User: The target is the short-chain dehydrogenase/reductase ATR7.

Target sequence: MAEFTIADRDLAGLRGQVVVVTGGSSGIGLATVTTLLSLGASVVNADIRPPAHQPEESYTYVRTDVASWADQIALFKKVKQIHNRIDHVFANAGLGPQTDYLSTEVDENGDLKEPSHALLDVSQKGVMHTATIAIFHMRQQAEGGSIVINGSTTGLQRLRALDYSTAKHAVLGFGRGLVPLLGSANLPIRVNTLAPTWTDSGVLPDLKGLMAKIGVELQPAEVVARGAALLMADASRNGQLIHVQLGKYKEIDDAVLLPAFESIKGPDYPGEDEVFKRLQELLFGVQG

Starting minibinder sequence: GDDDDVDVSVSYDPATGTYHVRIEFTNDDGNDVTYDIDVVVRDGVYDFSLRYTSDDGGDADIDALDSEDDAPFAILVLVLIDEFDARN

This is the structural model for those sequences.
């Protein structure tokens, strides 16, 4: 499983396709909208706010709070009204860290206040909403479609930003779990996930230079956007978790995480496939 | 003089529950830049605000660092606050 790079020819085939991008007004989302438009796709940007500059052609902005089921239902109805199809979804909308789970603040009754769930509502539940509704529409299309989830390497690590890291762990698990679920339902829908490292959104002046002074190189948002476009364009890719670091891309679920679990489990305990095989044999009485 | 000319200071005002983080550095153009970050901890939520200034006359106020796009910097600020708390 070698590290790879993405050539422009690898992104062929998106012309005329319809892509929904959540969180497409800034950062990685905006870079992805821009990349997809340059490749000839039609893009619907679902964001709480519009970008500073809206493209003139093949682009629609729909104000969407991804934590709202009703907003996301309306979003996908709008996409069908405009384009009569949905080929790809980039589930990218998210928040930065904000919740202190060690707070001791109390309400007027002296009871501990409930921690905010705002980040989880957007960055976790919002992704699940987007994927669930996308699947509902794509399964009605003979060719299906694809879903790309923007995760993070923080979904693989212990990190100070607890609510952020929790949501990123959850969406990696959600993307990985969707693959066997869709396969069992015989649905022609691909699901792939990105795990980017430290990325410069371009929002804060001089941040890249500051981080370089402490030996941390930030990748441009375009590097992540090219990963998303590849996962949409390459019909052979399904169930992949792609680590994205400075223009180097690596599949890490089949190559790393699943083998690591087998190492933890050990050779003397049956894997999931063997357990299911034994259950089938029990139910049907066949013995070998 | 420090490594790569970056100066960081952190203070805490217990009366307001506010951390004050200042980061000073020289950018790639040779201009001195200051990030002044306030982090207010209220109702279990970190509320970030940032003032960017540069000695070439640039400035910006960023009223919140709560977007996914701000996450790398917000995480850095939280780490600086933790290091300050561990030493005090």
């Amino acid at each position: 499983m070698a590290e790879f790079t993405i050539a422009d020819r690898d992104l062929a085939g998106l012309r005329g396709q319809v892509v929904v991008v959540t969180g497409g007004s800034s950062g990685i989302g905006l870079a992805t909208v821009t990349t997809l438009l340059s490749l000839g796709a039609s893009v619907v940007n679902a964001d709480i706010r519009p970008p500073a500059h809206q493209p003139e052609e093949s682009y629609t902005y729909v104000r969407t709070d991804v934590a709202s089921w009703a907003d996301q239902i309306a979003l996908f109805k709008k996409v069908k009204q405009i384009h009569n199809r949905i080929d790809h979804v980039f589930a990218n909308a998210g928040l930065g860290p904000q919740t202190d789970y060690l707070s001791t603040e109390v309400d007027e009754n002296g009871d501990l206040k409930e921690p905010s769930h705002a980040l989880l509502d957007v960055s976790q539940k919002g992704v699940m909403h987007t994927a669930t509704i996308a699947i509902f529409h794509m399964r009605q299309q003979a060719e299906g479609g694809s879903i790309v989830i923007n995760g993070s390497t923080t979904g693989l690590q212990r990190l100070r930003a607890l609510d952020y890291s929790t949501a990123k762990h959850a969406v990696l698990g959600f993307g990985r779990g969707l693959v066997p679920l869709l396969g069992s339902a015989n649905l022609p829908i691909r699901v792939n996930t990105l795990a980017p490292t430290w990325t410069d959104s371009g929002v804060l002046p001089d941040l890249k230079g500051l981080m370089a002074k402490i030996g941390v190189e930030l990748q441009p948002a375009e590097v992540v956007a090219r990963g998303a476009a590849l996962l949409m364009a390459d019909a052979s890719r399904n169930g992949q978790l792609i680590h994205v670091q400075l223009g180097k891309y690596k599949e890490i679920d089949d190559a790393v995480l699943l083998p690591a679990f087998e190492s933890i489990k050990g050779p003397d305990y049956p894997g999931e496939d063997e357990v299911f095989k034994r259950l089938q044999e029990l139910l049907f009485g066949v013995q070998g | 003089g420090d490594d790569d000319d970056v100066d960081v200071s952190v203070s805490y005002d217990p009366a307001t529950g506010t951390y004050h983080v200042r980061i000073e550095f020289t950018n790639d153009d040779g201009n001195d830049v200051t990030y002044d970050i306030d982090v207010v901890v209220r109702d279990g939520v970190y509320d970030f605000s940032l003032r960017y200034t540069s000695d070439d006359g640039g400035d910006a106020d960023i009223d919140a660092l709560d977007s996914e796009d701000d996450a790398p910097f917000a995480i850095l600020v939280l780490v600086l606050i933790d290091e300050f708390d561990a030493r005090n």

Model: All structures and binding effects here are computed, and would need experiments to confirm them.

User: Should binder substitutions Tyr35 to Trp and Asp69 to Lys be avoided?

Model: As a pair, yes; predicted binding drops. Trp35 still touches target Leu210 but loses tyrosine's hydrogen bonds to the Pro205 and Leu207 backbone. In the binder's helix, Lys69 loses aspartate's hydrogen bond to target Ser26. Either loss could be responsible.

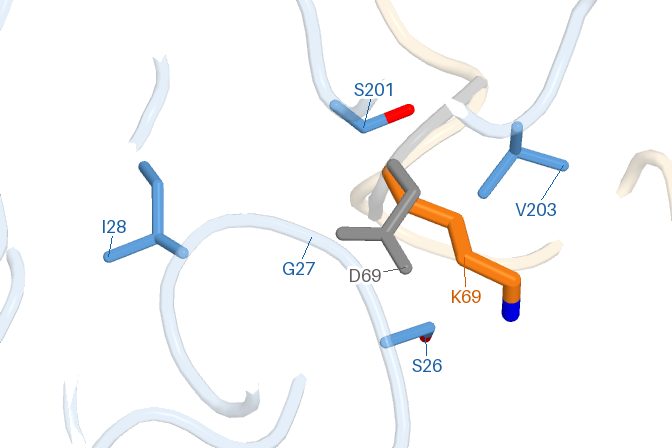
Asp69 to Lys near Ser26 and Ser201, with the old side chain gray, the new orange and target residues blue. In every panel, a dashed line is a polar contact in that particular model; the description keeps to bonds found in a majority of the models.

User: Do Arg42 to Ala and Asp66 to His make a better or worse binder?

Model: Neither; it is predicted to stay comparable. Position 42 only grazes target Glu105, and loop position 66 bonds to target Gly96 through its backbone, which histidine also supplies. The starting sequence remains the working design.

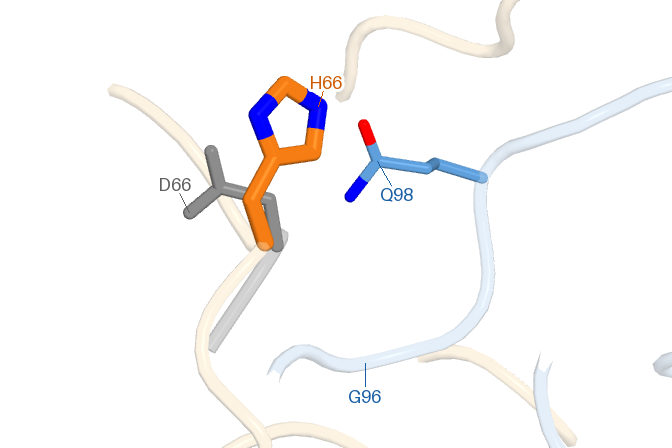
Asp66 to His near target Gly96 and Gln98.

User: Would a candidate with Asp43 to Lys and Gly44 to His bind weaker or stronger?

Model: Weaker, the prediction suggests. Lys43 removes a like-charge pairing with target Glu105 but forfeits the salt bridge to Lys113. His44 adds contacts around target Lys113 and Pro115, apparently without compensating.

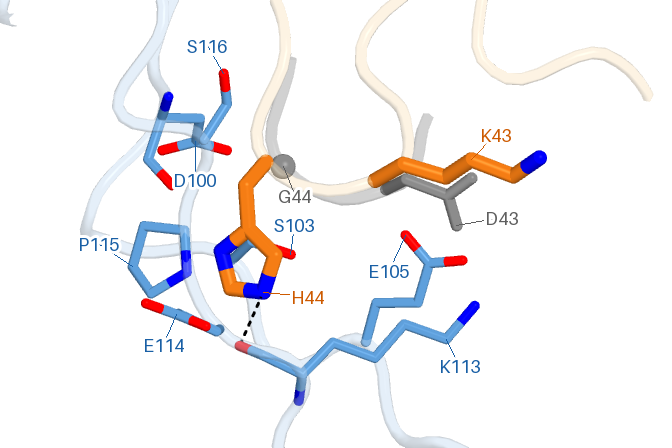
Asp43 to Lys and Gly44 to His near target Asp100, Glu105 and Lys113.

User: Is a candidate with Asp3 to Ala and Asp82 to Gln likely to gain or lose affinity?

Model: It is predicted to gain, and becomes the working design. Previously unengaged, position 3 forms a backbone hydrogen bond with target Lys213. Gln82 trades a salt bridge with target Arg160 for hydrogen bonds to its side chain and backbone, while binder Glu83 takes over the charge pairing. Either substitution may drive the gain.

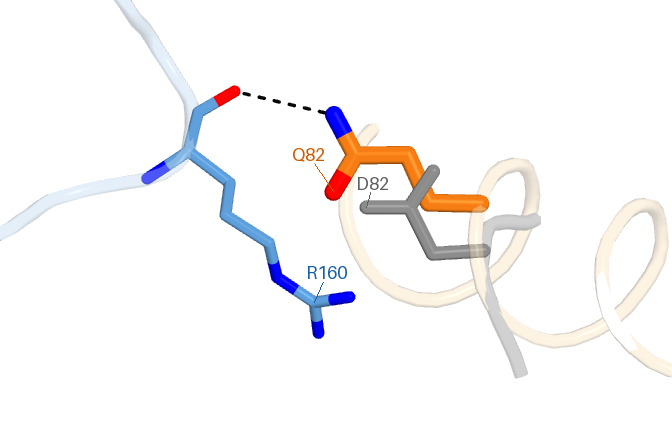
Asp82 to Gln beside target Arg160.

User: What happens to affinity with Asp66 to Phe and Asp69 to His?

Model: Computed affinity falls. Both positions keep their hydrogen bonds, and His69 additionally touches target Gly27 and Val203, so the contacts don't explain the decline.

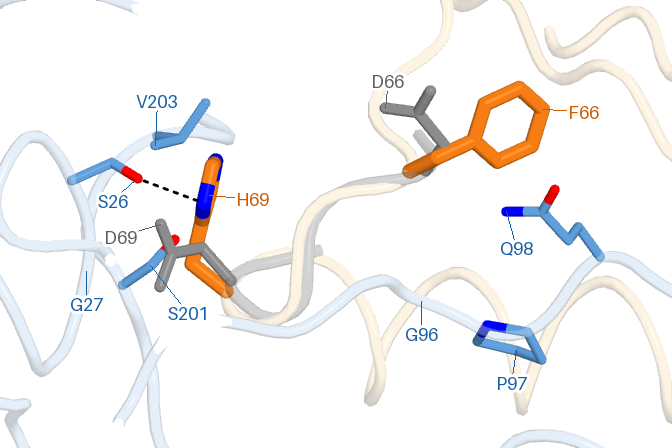
Asp66 to Phe and Asp69 to His near target Gly96, Ser26 and Ser201.

User: Tell me whether Pro72 to Gln with Phe73 to Leu leaves binding better or worse.

Model: Neither; modelled binding looks about equal. Gln72 stays against target Trp198 and adds a hydrogen bond to the Thr199 backbone, while the smaller Leu73 reaches target Leu204 but no longer Leu207. These helix changes may cancel out.

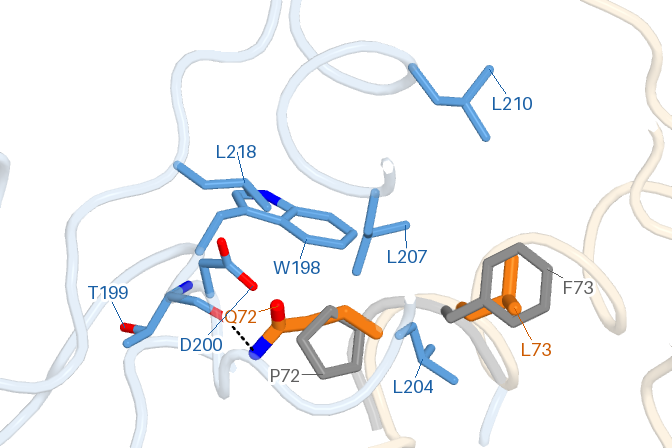
Pro72 to Gln and Phe73 to Leu near target Trp198, Thr199, Leu204 and Leu207.

User: Should Gly17 to Arg with Asp70 to Phe be avoided?

Model: No, the pair boosts predicted binding and joins the working design. Arg17 forms a salt bridge with target Glu105, where glycine had no lasting contact. Phe70 rests against target Val203, a nonpolar side chain that aspartate only brushed. Both plausibly help.

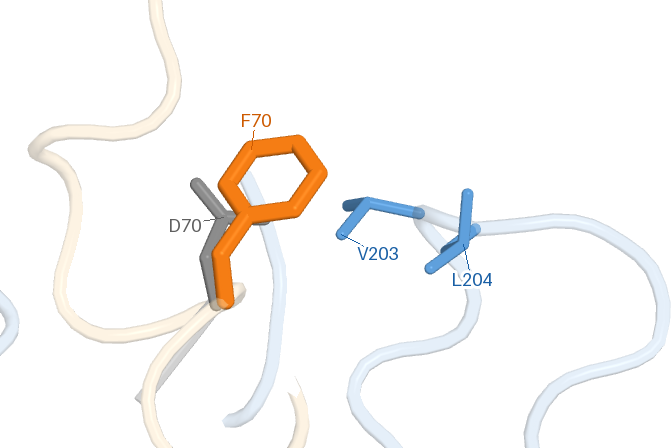
Asp70 to Phe near target Val203 and Leu204.

User: Do Asp59 to Thr and Asp66 to Glu make a better or worse binder?

Model: Neither; the prediction is comparable to the working design. Strand position 59 makes no stable target contact either way, and Glu66 preserves both the charge and the backbone bond to target Gly96.

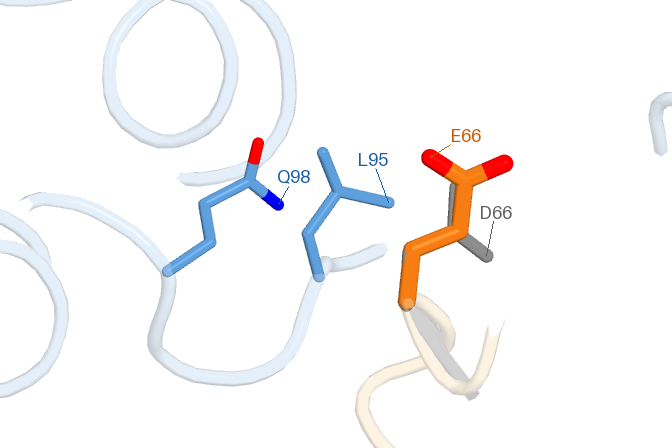
Asp66 to Glu near target Leu95 and Gln98.

User: Would Thr26 to Lys with Asp66 to Glu make binding weaker or stronger?

Model: Probably neither; computed binding is roughly equal. These positions hold target Lys213 and Gly96, respectively, through backbone atoms, which may explain why the new side chains are tolerated.

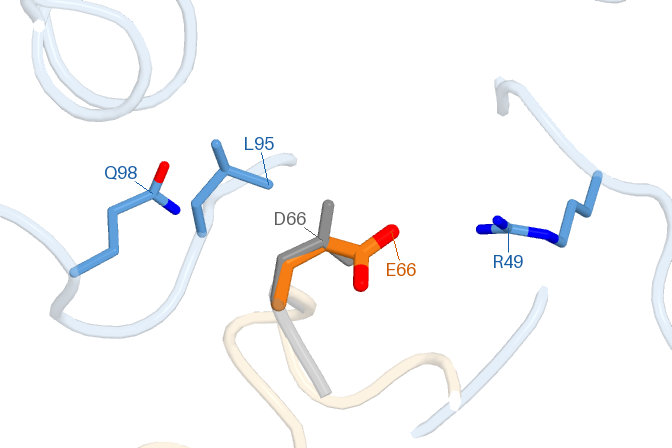
Asp66 to Glu near target Arg49, Leu95 and Gln98.

User: Assess whether a candidate with Phe25 to Trp and Glu83 to Asp gains or loses affinity.

Model: Likely neither; affinity is expected to hold. Trp25 covers target Asp206, Leu210 and Lys213 as phenylalanine does, and the shorter Asp83 still pairs with target Arg160.

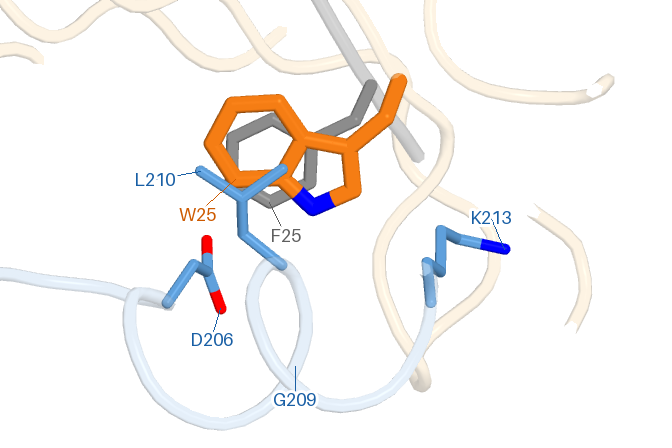
Phe25 to Trp near target Asp206, Leu210 and Lys213.

User: What happens to affinity with Tyr46 to Ser and Asp69 to Ser?

Model: Predicted affinity holds steady. Ser46 gives up contact with target Thr99 and Asp100 but keeps the backbone bond to Gln98, suggesting the ring is dispensable. Ser69 nestles less closely, but retains hydrogen bonds to target Ser26 and Ser201 and adds one to the Gly27 backbone.

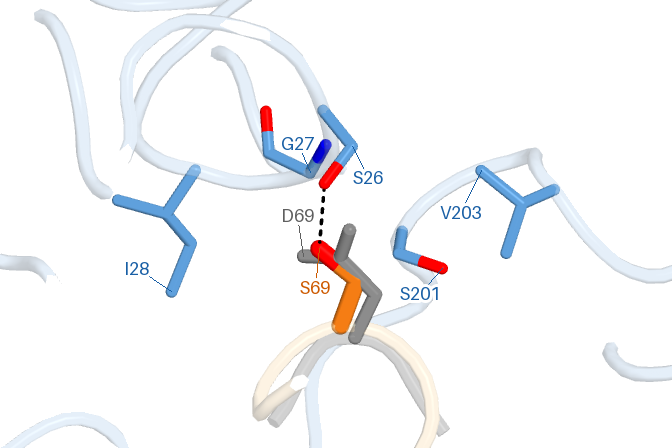
Asp69 to Ser near target Ser26, Gly27 and Ser201.

User: Tell me whether Arg17 to Asn with Gly44 to Asn leaves binding better or worse.

Model: Neither; modelled binding is about equal. Asn17 loses the salt bridge to target Glu105, while Asn44 adds hydrogen bonds to target Glu105 and the Glu114 and Ser116 backbone. These may compensate, or the bridge may matter little.

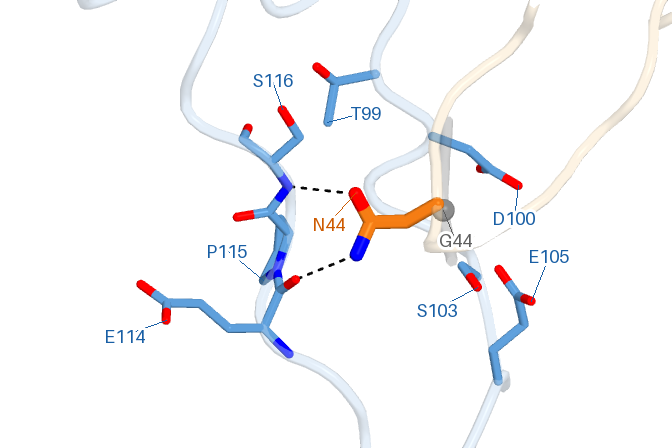
Gly44 to Asn near target Glu105, Glu114 and Ser116.

User: Should Ile62 to Thr with Glu68 to Pro be avoided?

Model: Yes, predicted binding drops. Glu68 forms a salt bridge with target Lys168 and hydrogen bonds with Tyr164 and the Gly94 backbone. Proline, lacking both a carboxylate and a backbone NH, loses these. That probably matters more than Thr62 losing a glancing contact with target Val203 and Leu204.

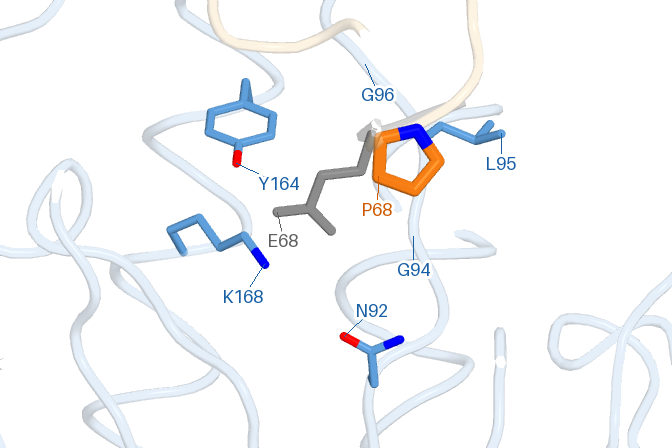
Glu68 to Pro near target Gly94, Tyr164 and Lys168.

User: Do Tyr35 to Lys and Ser67 to Gly make a better or worse binder?

Model: A worse binder, by prediction. Lys35 keeps the hydrogen bond to target Pro205 but loses the one to Leu207, along with contact with Leu204. Position 67 only skims the target either way, though glycine could loosen its loop.

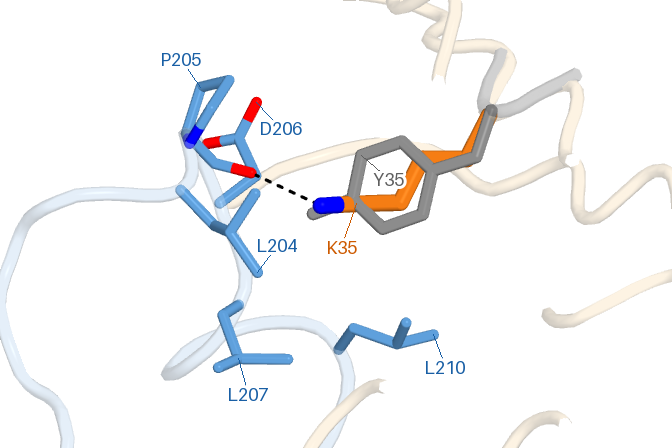
Tyr35 to Lys near target Leu204, Pro205 and Leu207.

User: Would a candidate with Ile62 to Leu and Ile75 to Glu bind weaker or stronger?

Model: Weaker binding is expected. Position 62 stays peripheral. Ile75 lies against target Leu159 and Trp198, whereas glutamate loses Trp198 and brings charge to a nonpolar patch, the likelier cause. Binder Gln82 also loses its bond to the target's Arg160 backbone.

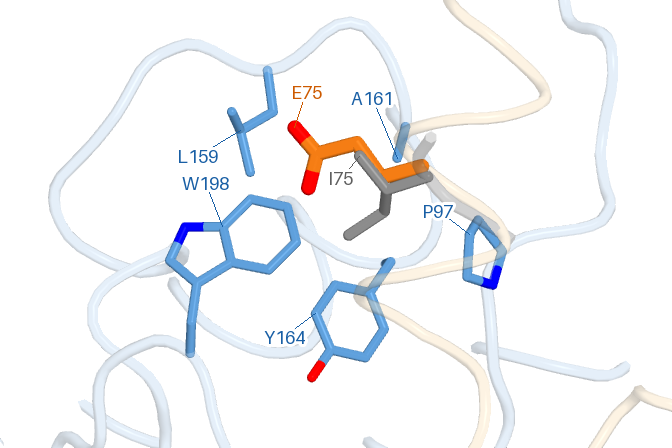
Ile75 to Glu near target Leu159 and Trp198.

User: Which design comes out best overall?

Model: The best predicted binder carries Asp3 to Ala, Gly17 to Arg, Asp70 to Phe and Asp82 to Gln: GDADDVDVSVSYDPATRTYHVRIEFTNDDGNDVTYDIDVVVRDGVYDFSLRYTSDDGGDADIDALDSEDFAPFAILVLVLIQEFDARN

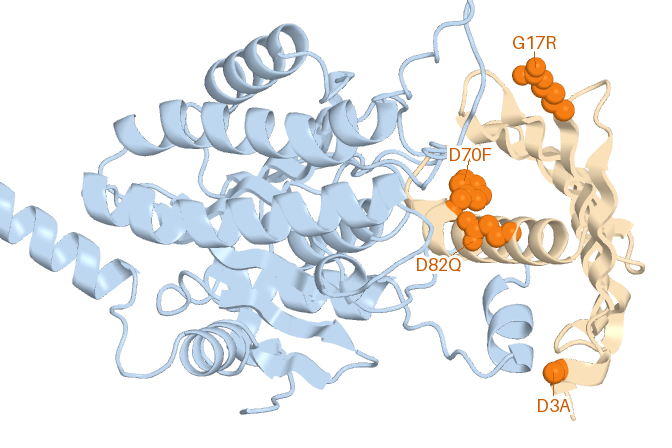
The final complex, with the target pale blue, the binder pale orange and side chains that differ from the start as orange spheres.

User: What does this target want from a binder?

Model: The predictions favor a helix with nonpolar side chains at 70, 73 and 75, facing target Val203, Leu204, Leu207, Leu159 and Trp198. Polar anchors flank them: binder Glu68 for target Tyr164 and Lys168, and Gln82 plus an acid at 83 for target Arg160. Outside the helix, they favor Tyr35 and an aromatic residue at 25 against target Leu210, with Ala3 beside target Lys213. Binder Arg17 suits target Glu105 but appears replaceable.

Because substitutions come in pairs, individual preferences are inferences. With that caution, the predictions favor a small polar residue at 69, Asp or Ser over Lys or His, and avoiding Trp or Lys at 35, Lys43 with His44, proline at 68 and glutamate at 75.